# Mutational analysis of a nanobody designed against 4a-hydroxytetrahydrobiopterin dehydratase

The target is 4a-hydroxytetrahydrobiopterin dehydratase from a Verrucomicrobiales bacterium. The site spans β-strands, their adjoining loops and parts of the helices. The binder is a 115-residue nanobody, numbered sequentially rather than by an antibody scheme. All structures and outcomes are computational predictions, untested by experiment.

Target sequence: MPVKITDDQLPRLLHDHPGWTVEGGQLARVFVFGSYLDGVEFARRVAIEAEALNHHPDIHIGWRKVTLRVSTHSAMAITTLDFDFVERAGAVWAAFAGS

Starting nanobody: QVQLVESGGGLVQAGGSLRLSCAASGFTSNRYQAYWYRQAPGKEREWVAAIIWDGDFTEYADSVKGRFTISRDNAKNTVYLQMNSLKPEDTAVYYCYVDPRNGYWGQGTQVTVSA

Predicted structure:
């Protein structure tokens, strides 16, 4: 069961995930790539993790840039499930860092 | 041991320029993407700019496009942010973030733009 992140908790969680920001009530992060196709493959692997969690970000694939945005719409808030996704996205990114 | 040391912050009048540096040490290679973020008092942290490892691609937040330039000198393992036409709303602590496999970030450098 996802638990809403409180205003007191959010700064500490963001500090622990420094690449992520809050935009319009969603967690967001920009990733840049050495090629367009690396971005597409990153997005594909992120989508696999989203299916496994049954929790899905908005994935925007741009030119050599991918932006992920996630929140829990049923809770109208950022929840623990969003940070579970953040952890999985980070694991996927590890394979692409430096490419 | 990995370290990121930011420098170049300070007080400047609106319309002025500053150049921030992020010196990276302890990495086994220069193959890492690098980013600048900033956080103003009472506001959420926001992404500012990104550069890929070889410098061949850069991207910017809309609020700084045309005014800020990210660059890097891989011989010095240093990432830069050239900030021109500074505005009071650019006042923030600026953070360097690099993400080879495990993300690393610096302690930040204060930029203050007076009217």
């Amino acid at each position: 069961m996802p638990v809403k992140i409180t205003d007191d908790q959010l700064p500490r969680l963001l500090h622990d995930h420094p690449g992520w920001t809050v935009e319009g009530g969603q967690l967001a992060r920009v990733f840049v790539f050495g090629s367009y196709l690396d971005g597409v493959e990153f997005a594909r692997r992120v989508a696999i993790e989203a299916e496994a969690l049954n929790h899905h970000p908005d994935i925007h694939i741009g030119w050599r840039k991918v932006t992920l945005r996630v929140s829990t719409h049923s809770a109208m808030a950022i929840t623990t499930l969003d940070f579970d996704f953040v952890e999985r996205a980070g694991a996927v990114w590890a394979a692409f860092a430096g490419s | 041991q990995v370290q990121l040391v930011e420098s170049g912050g300070g007080l400047v009048q609106a319309g002025g320029s500053l150049r921030l540096s992020c010196a990276a040490s302890g990495f086994t290679s220069n193959r890492y993407q690098a980013y600048w973020y900033r956080q103003a008092p009472g506001k959420e942290r926001e992404w500012v700019a990104a550069i890929i490892w070889d410098g061949d691609f850069t991207e910017y937040a809309d609020s700084v496009k045309g005014r800020f330039t990210i660059s890097r000198d891989n011989a010095k393992n240093t990432v830069y942010l050239q900030m021109n036409s500074l505005k009071p709303e650019d006042t923030a602590v600026y953070y360097c973030y690099v993400d080879p496999r495990n993300g690393y970030w610096g302690q930040g450098t204060q930029v203050t733009v007076s009217a």

Initially, Gln33 and Tyr35 of CDR1 and Ala50, Ile52 and Phe57 of CDR2 gather around target Val32, on a strand. In CDR3, Tyr97 lies against the target's Pro18–Gly19 loop, while Asp99 engages target Arg29 and Trp93. Each mutant derives from the best design so far, called the parent.

## 1. Tyr35Phe and Phe57Tyr

Per the model, Tyr35Phe with Phe57Tyr probably impairs recognition severely. Without its hydroxyl, residue 35 leaves target Val32, whereas Tyr57 keeps its packing and adds a hydrogen bond to the backbone of target Trp63. Either mutation could be responsible.

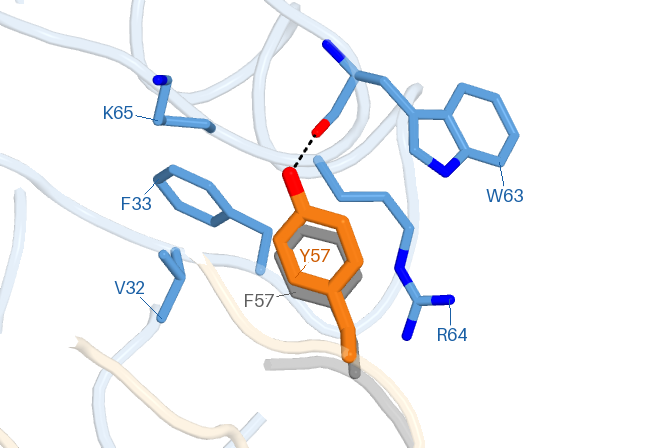
Phe57Tyr near target Val32, Trp63 and Arg64, with the old side chain gray, the new one orange and target residues blue. Only one of the repeated predictions is pictured each time, with dashes for its possible hydrogen bonds; the description keeps to bonds found in a majority of the models.

## 2. Tyr97Phe

Tyr97Phe is predicted to make the nanobody a tighter binder than its parent. Both rings rest on target Pro18 and Gly19, a nonpolar patch that may suit a side chain without a hydroxyl. Elsewhere, binder Tyr35 gains a hydrogen bond to the backbone of target Val32, although binder Glu59 loses its salt bridge to target Lys65. This mutant becomes the parent.

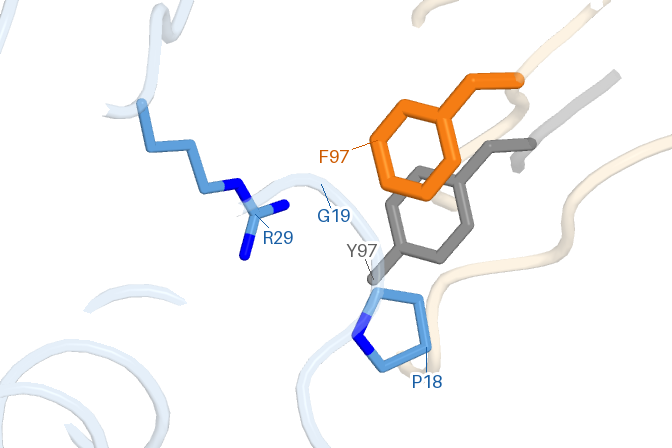
Tyr97Phe beside target Pro18, Gly19 and Arg29.

## 3. Arg31His and Phe97Gln

For Arg31His with Phe97Gln, the computed verdict on binding is unfavorable. Residue 31 of CDR1 only grazes the target's C-terminus in either form. Gln97 hydrogen-bonds to the backbone of target Pro18 but gives up packing against Gly19, suggesting that a polar bond is a poor substitute for nonpolar coverage here.

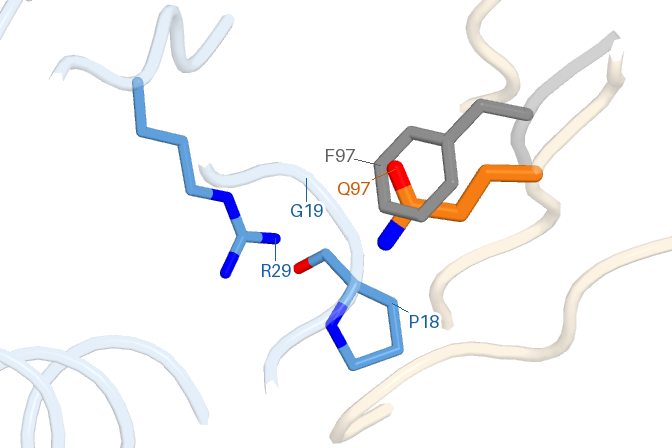
Phe97Gln beside target Pro18, Gly19 and Arg29.

## 4. Tyr35Phe and Ile52Arg

Tyr35Phe with Ile52Arg pushes predicted binding downward. Phe35 still touches target Val32 but cannot hydrogen-bond to its backbone. Arg52 moves from Val32 to target Phe33 and Gly34 and bonds to the Ser99 backbone, but it also approaches target Arg64. The missing hydroxyl and charge repulsion are both plausible costs.

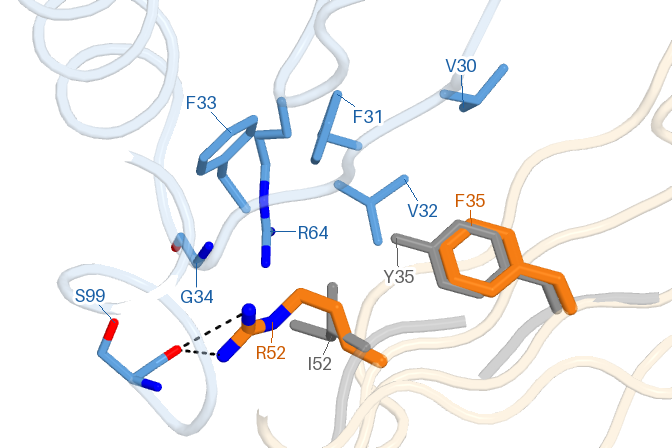
Ile52Arg and Tyr35Phe with target Val30 to Gly34, Arg64 and Ser99.

## 5. Phe57Tyr and Phe97Tyr

According to the model, Phe57Tyr with the reversion Phe97Tyr probably weakens recognition greatly. Tyr57 bonds to the backbone of target Trp63 but leaves Val32, and Tyr97 bonds to target Arg29. Binder Tyr35 meanwhile loses its backbone hydrogen bond. The new bonds may not repay the cost of stripping water from the added hydroxyls.

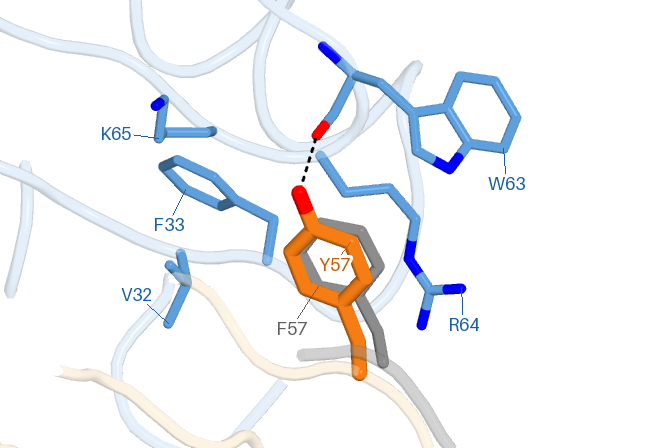
Phe57Tyr among target Val32, Trp63 and Arg64.

## 6. Gln33Tyr and Pro100Phe

Gln33Tyr with Pro100Phe is expected to give a much looser binder. Tyr33 still lies against target Val32 and Trp93 but lacks the glutamine's hydrogen bond to the Val32 backbone, which binder Tyr35 also releases. In CDR3, Pro100 brushes target Ala97 and Gly98, whereas Phe100 finds no stable partner. Bulky rings may fit poorly here.

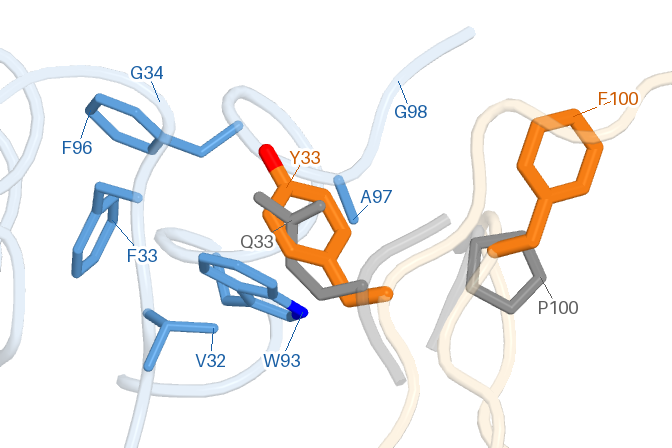
Gln33Tyr and Pro100Phe near target Val32, Trp93, Ala97 and Gly98.

## 7. Tyr35Phe and Asp99Glu

The modelled effect of Tyr35Phe with Asp99Glu on binding is strongly unfavorable. Glu99 preserves the salt bridge to target Arg29 and the contacts with Trp93, while Phe35 loses the bond to the target's Val32 backbone. That is the visible loss, although the longer acid may carry a cost of its own.

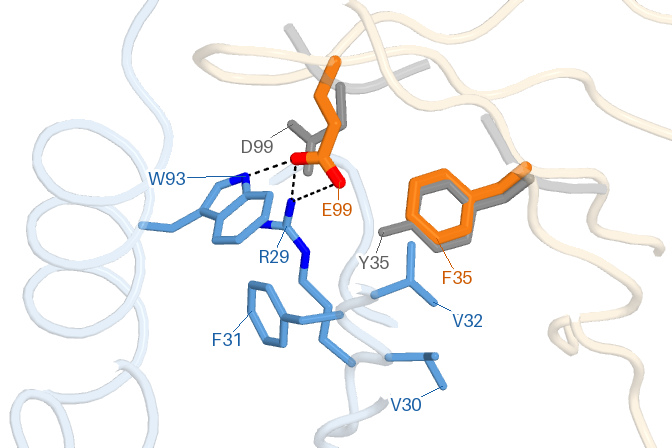
Asp99Glu and Tyr35Phe with target Arg29, Val32 and Trp93.

## 8. Tyr35Leu and Arg101Phe

Tyr35Leu with Arg101Phe drives predicted binding sharply downward. Leu35 touches target Val30, abandoning both packing and hydrogen bonding at Val32. In CDR3, Phe101 loses the arginine's marginal contact with target Ala94 and Ala97. Hydrophobicity alone seems insufficient at position 35, though the mutations are not separated.

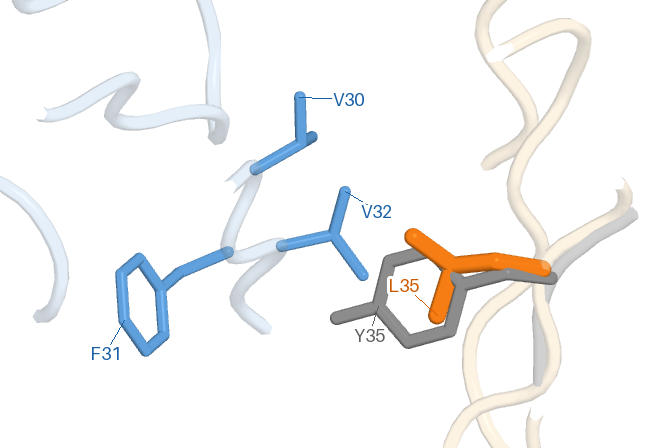
Tyr35Leu against target Val30, Phe31 and Val32.

## 9. Phe57Asp and Asp99Trp

Per the model, Phe57Asp with Asp99Trp probably disrupts recognition severely. The mutant cannot be placed reliably, so its contacts are unknown. It lacks both the ring that covers target Val32, Trp63 and Arg64 and the charge that pairs with target Arg29.

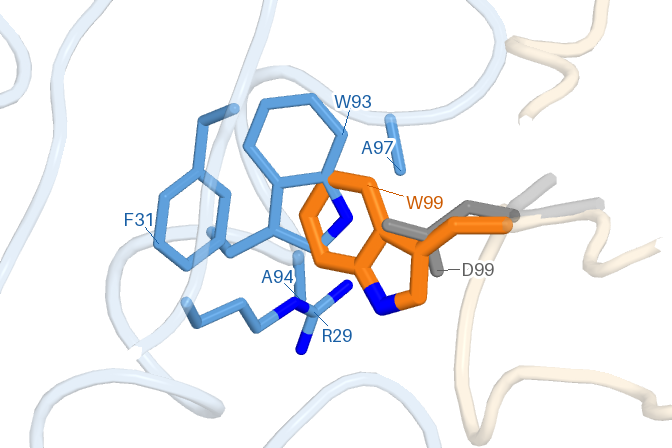
Asp99Trp, laid onto the parent's pose, near target Arg29, Phe31 and Trp93.

## 10. Trp53Gly and Asp56Gln

Trp53Gly with Asp56Gln is predicted to yield a far looser binder. In the parent's CDR2, Trp53 skims target Ser99 and Asp56 forms a salt bridge with target Arg64. No dependable complex emerges for the mutant, so lost charge pairing and a more flexible loop remain conjectures.

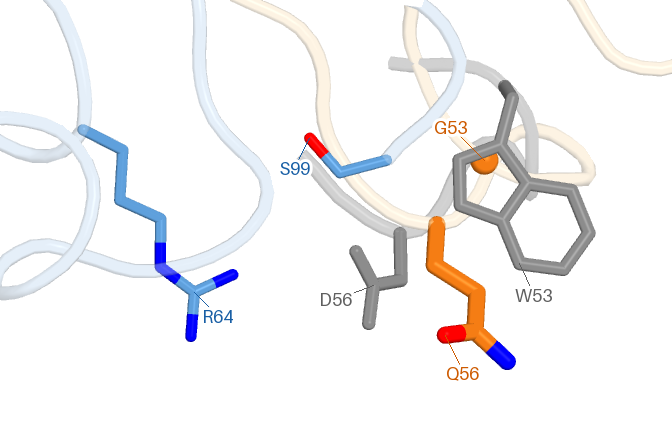
Trp53Gly and Asp56Gln with target Arg64 and Ser99.

## 11. Ala50Leu and Asp56Gln

For Ala50Leu with Asp56Gln, the computed binding verdict is highly unfavorable. The binding geometry is again uncertain. Ala50 already touches target Val32, so leucine may crowd it, and neutral Gln56 cannot keep the salt bridge to target Arg64.

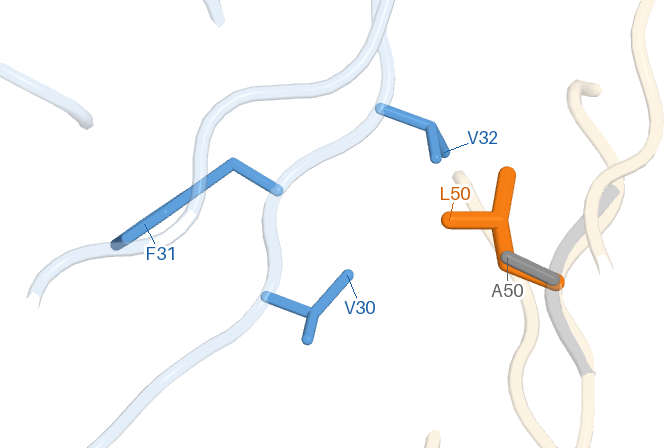
Ala50Leu, laid onto the parent's pose, beside target Val30, Phe31 and Val32.

## 12. Gln33Asn and Ile52Leu

Gln33Asn with Ile52Leu pushes predicted binding upward. The shorter Asn33 leaves target Trp93 but retains the bond to the Val32 backbone. Leu52, branching farther from the main chain than isoleucine, extends its packing from target Val32 to Phe33 and Gly34. This broader fit may offset the salt bridges lost by binder Asp56 and Asp99, although neither mutation is tested alone. Both are carried forward.

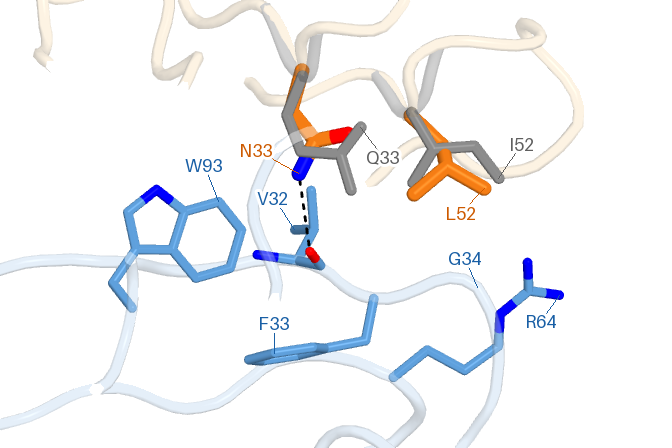
Gln33Asn and Ile52Leu with target Val32, Phe33, Gly34 and Trp93.

## 13. Tyr35Val and Ile51Val

The model suggests that Tyr35Val with Ile51Val greatly impairs recognition. It offers no trustworthy placement of the mutant. Valine is probably too short to replace Tyr35 against target Val30 and Val32, and it has no hydroxyl. Ile51, in CDR2, scarcely reaches the target in the parent.

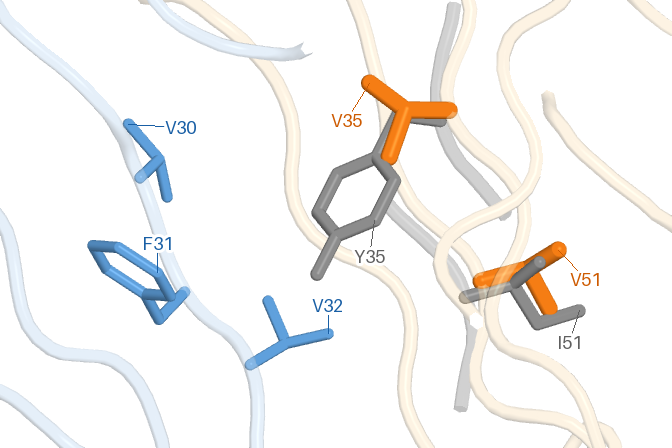
Tyr35Val and Ile51Val near target Val30, Phe31 and Val32.

## 14. Phe97Met and Pro100Gly

Phe97Met with Pro100Gly is expected to give a tighter binder. Met97 keeps the nonpolar contact with target Pro18 and Gly19, and Gly100 keeps the backbone hydrogen bond to target Trp93. Binder Arg31 and Tyr37 gain bonds to the target backbone at Gly98 and Gly19, respectively, while binder Tyr35 loses packing. A more pliable CDR3 may permit this resettling. This mutant becomes the parent.

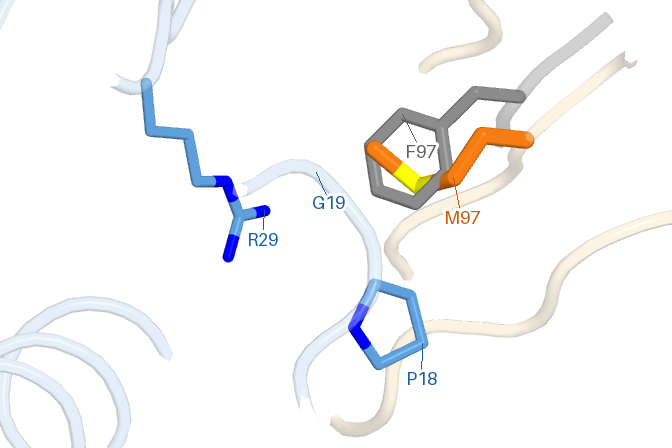
Phe97Met beside target Pro18, Gly19 and Arg29.

## 15. Phe57Tyr and Met97Tyr

The predicted effect of Phe57Tyr with Met97Tyr on binding is strongly unfavorable. Both tyrosines preserve packing and add hydrogen bonds, Tyr57 to target Trp63 and Tyr97 to target Pro18 and Arg29. However, binder Arg31 and Trp53 lose contacts with target Gly98. Hydroxyls again appear costly at one or both positions.

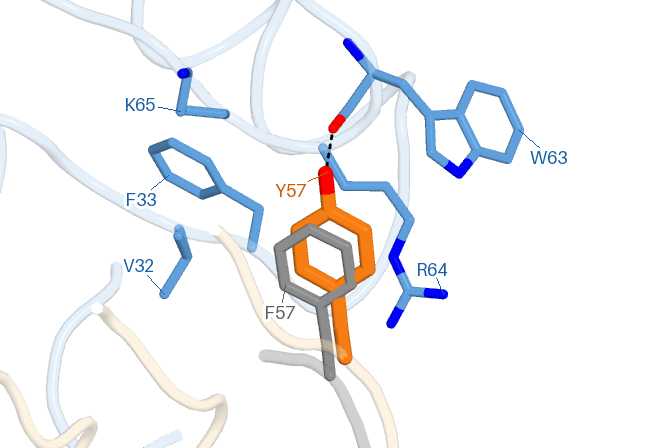
Phe57Tyr near target Val32, Trp63 and Arg64.

## 16. Gly103Val and Tyr104Asp

Gly103Val with Tyr104Asp sends computed binding steeply downward. At the end of CDR3, Val103 gains packing against target Pro18, while Asp104 loses the tyrosine's faint contact with it. These small changes do not explain the decline, though contacts lost by binder Arg31, Arg45 and Trp47 suggest a wider shift.

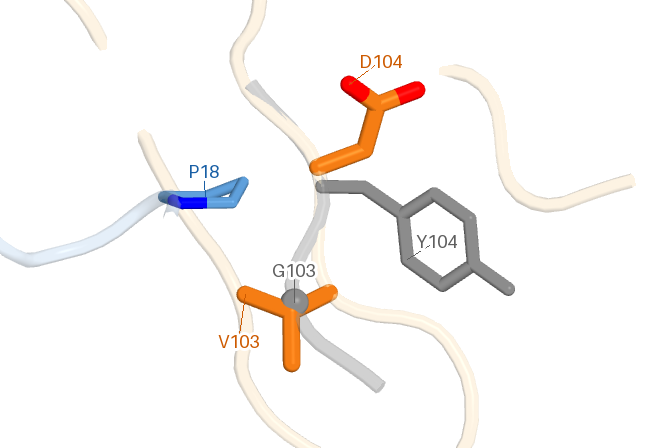
Gly103Val and Tyr104Asp beside target Pro18.

## 17. Asn33Asp and Tyr104Asp

Per the model, Asn33Asp with Tyr104Asp probably damages recognition severely. Asp33 loses both packing and the backbone hydrogen bond at target Val32, perhaps because a carboxylate lacks the amide's hydrogen-bond donor. Residue 104 stays peripheral, but Tyr104Asp also occurs in the preceding mutant and may contribute.

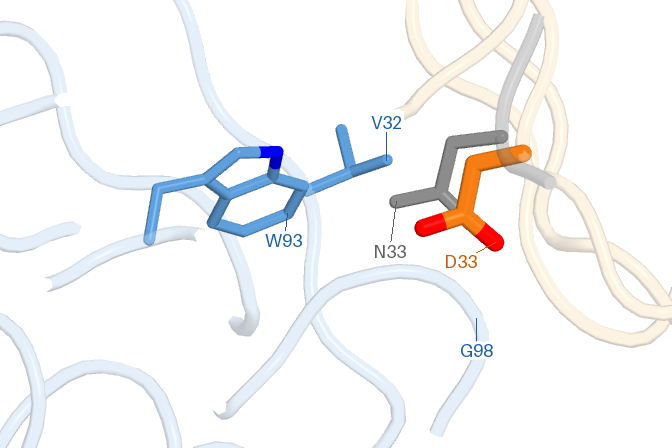
Asn33Asp near target Val32, Trp93 and Gly98.

## 18. Trp53Asn and Gly100Phe

Trp53Asn with Gly100Phe is predicted to make a looser binder. Asn53 gives up the tryptophan's packing against target Gly98 and Ser99, and Phe100 loses the backbone bond to target Trp93. Binder Asp99 also loses its salt bridge. The pair appears to weaken the hold on the target's C-terminal region.

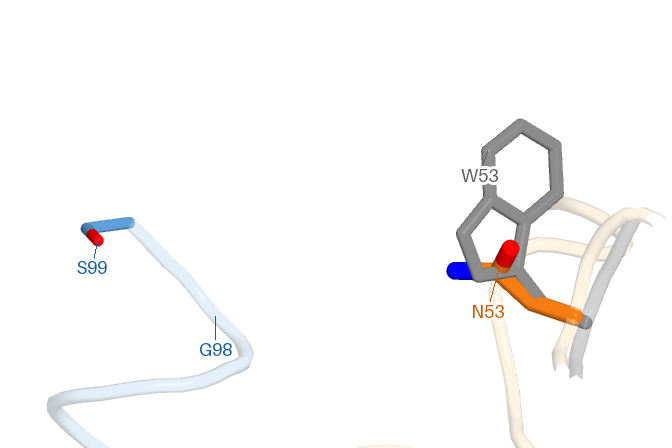
Trp53Asn beside target Gly98 and Ser99.

## 19. Phe57Asp

For Phe57Asp alone, the computed verdict on binding is strongly unfavorable. Asp57 gains a salt bridge with target Arg64 but surrenders the ring's packing against Val32 and Trp63. Because the mutation is isolated, it suggests that nonpolar coverage matters more here than charge complementarity.

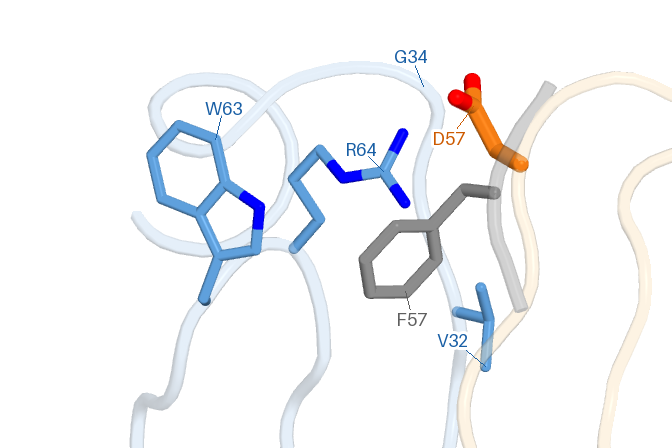
Phe57Asp among target Val32, Gly34, Trp63 and Arg64.

## The resulting design and the target's preferences

The best design is mutant 14, which carries Gln33Asn, Ile52Leu, Tyr97Met and Pro100Gly relative to the start. It is predicted to bind far better than the starting nanobody, and its interface is modelled with confidence.

Final nanobody: QVQLVESGGGLVQAGGSLRLSCAASGFTSNRYNAYWYRQAPGKEREWVAAILWDGDFTEYADSVKGRFTISRDNAKNTVYLQMNSLKPEDTAVYYCMVDGRNGYWGQGTQVTVSA

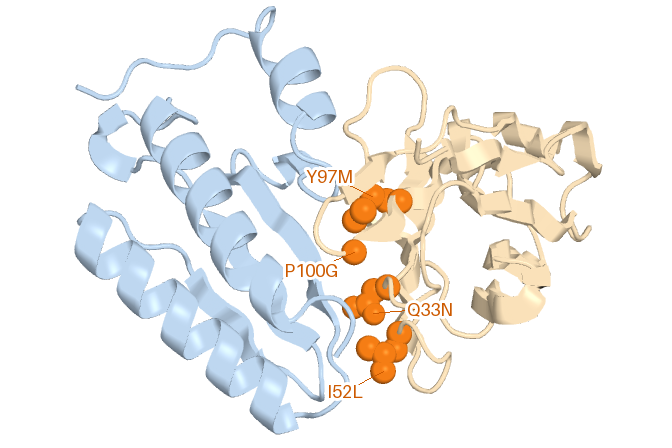
The final complex, with the target pale blue, the binder pale orange and side chains that differ from the start as orange spheres.

The predictions favor a binder that surrounds target Val32 with nonpolar side chains while hydrogen-bonding to its backbone. In this nanobody, that means phenylalanine at 57, leucine at 52, a small residue at 50, a neutral amide at 33 and tyrosine at 35. The target's Pro18–Gly19 loop suits methionine or phenylalanine at binder position 97, supported by framework Tyr37 and Trp105. Binder Asp56 and Asp99 pair with target Arg64 and Arg29, while binder Arg31, Trp53 and Gly100 hold the C-terminal region.

The predictions disfavor polar replacements at 57 and 97, even those adding hydrogen bonds or a salt bridge. They also argue against replacing Tyr35, neutralizing Asp56, adding bulk at 33, 50 or 100, and introducing charge at 33, 52 or 104. Only Tyr97Phe and Phe57Asp are tested singly, so the other preferences rest on paired mutations and are more tentative.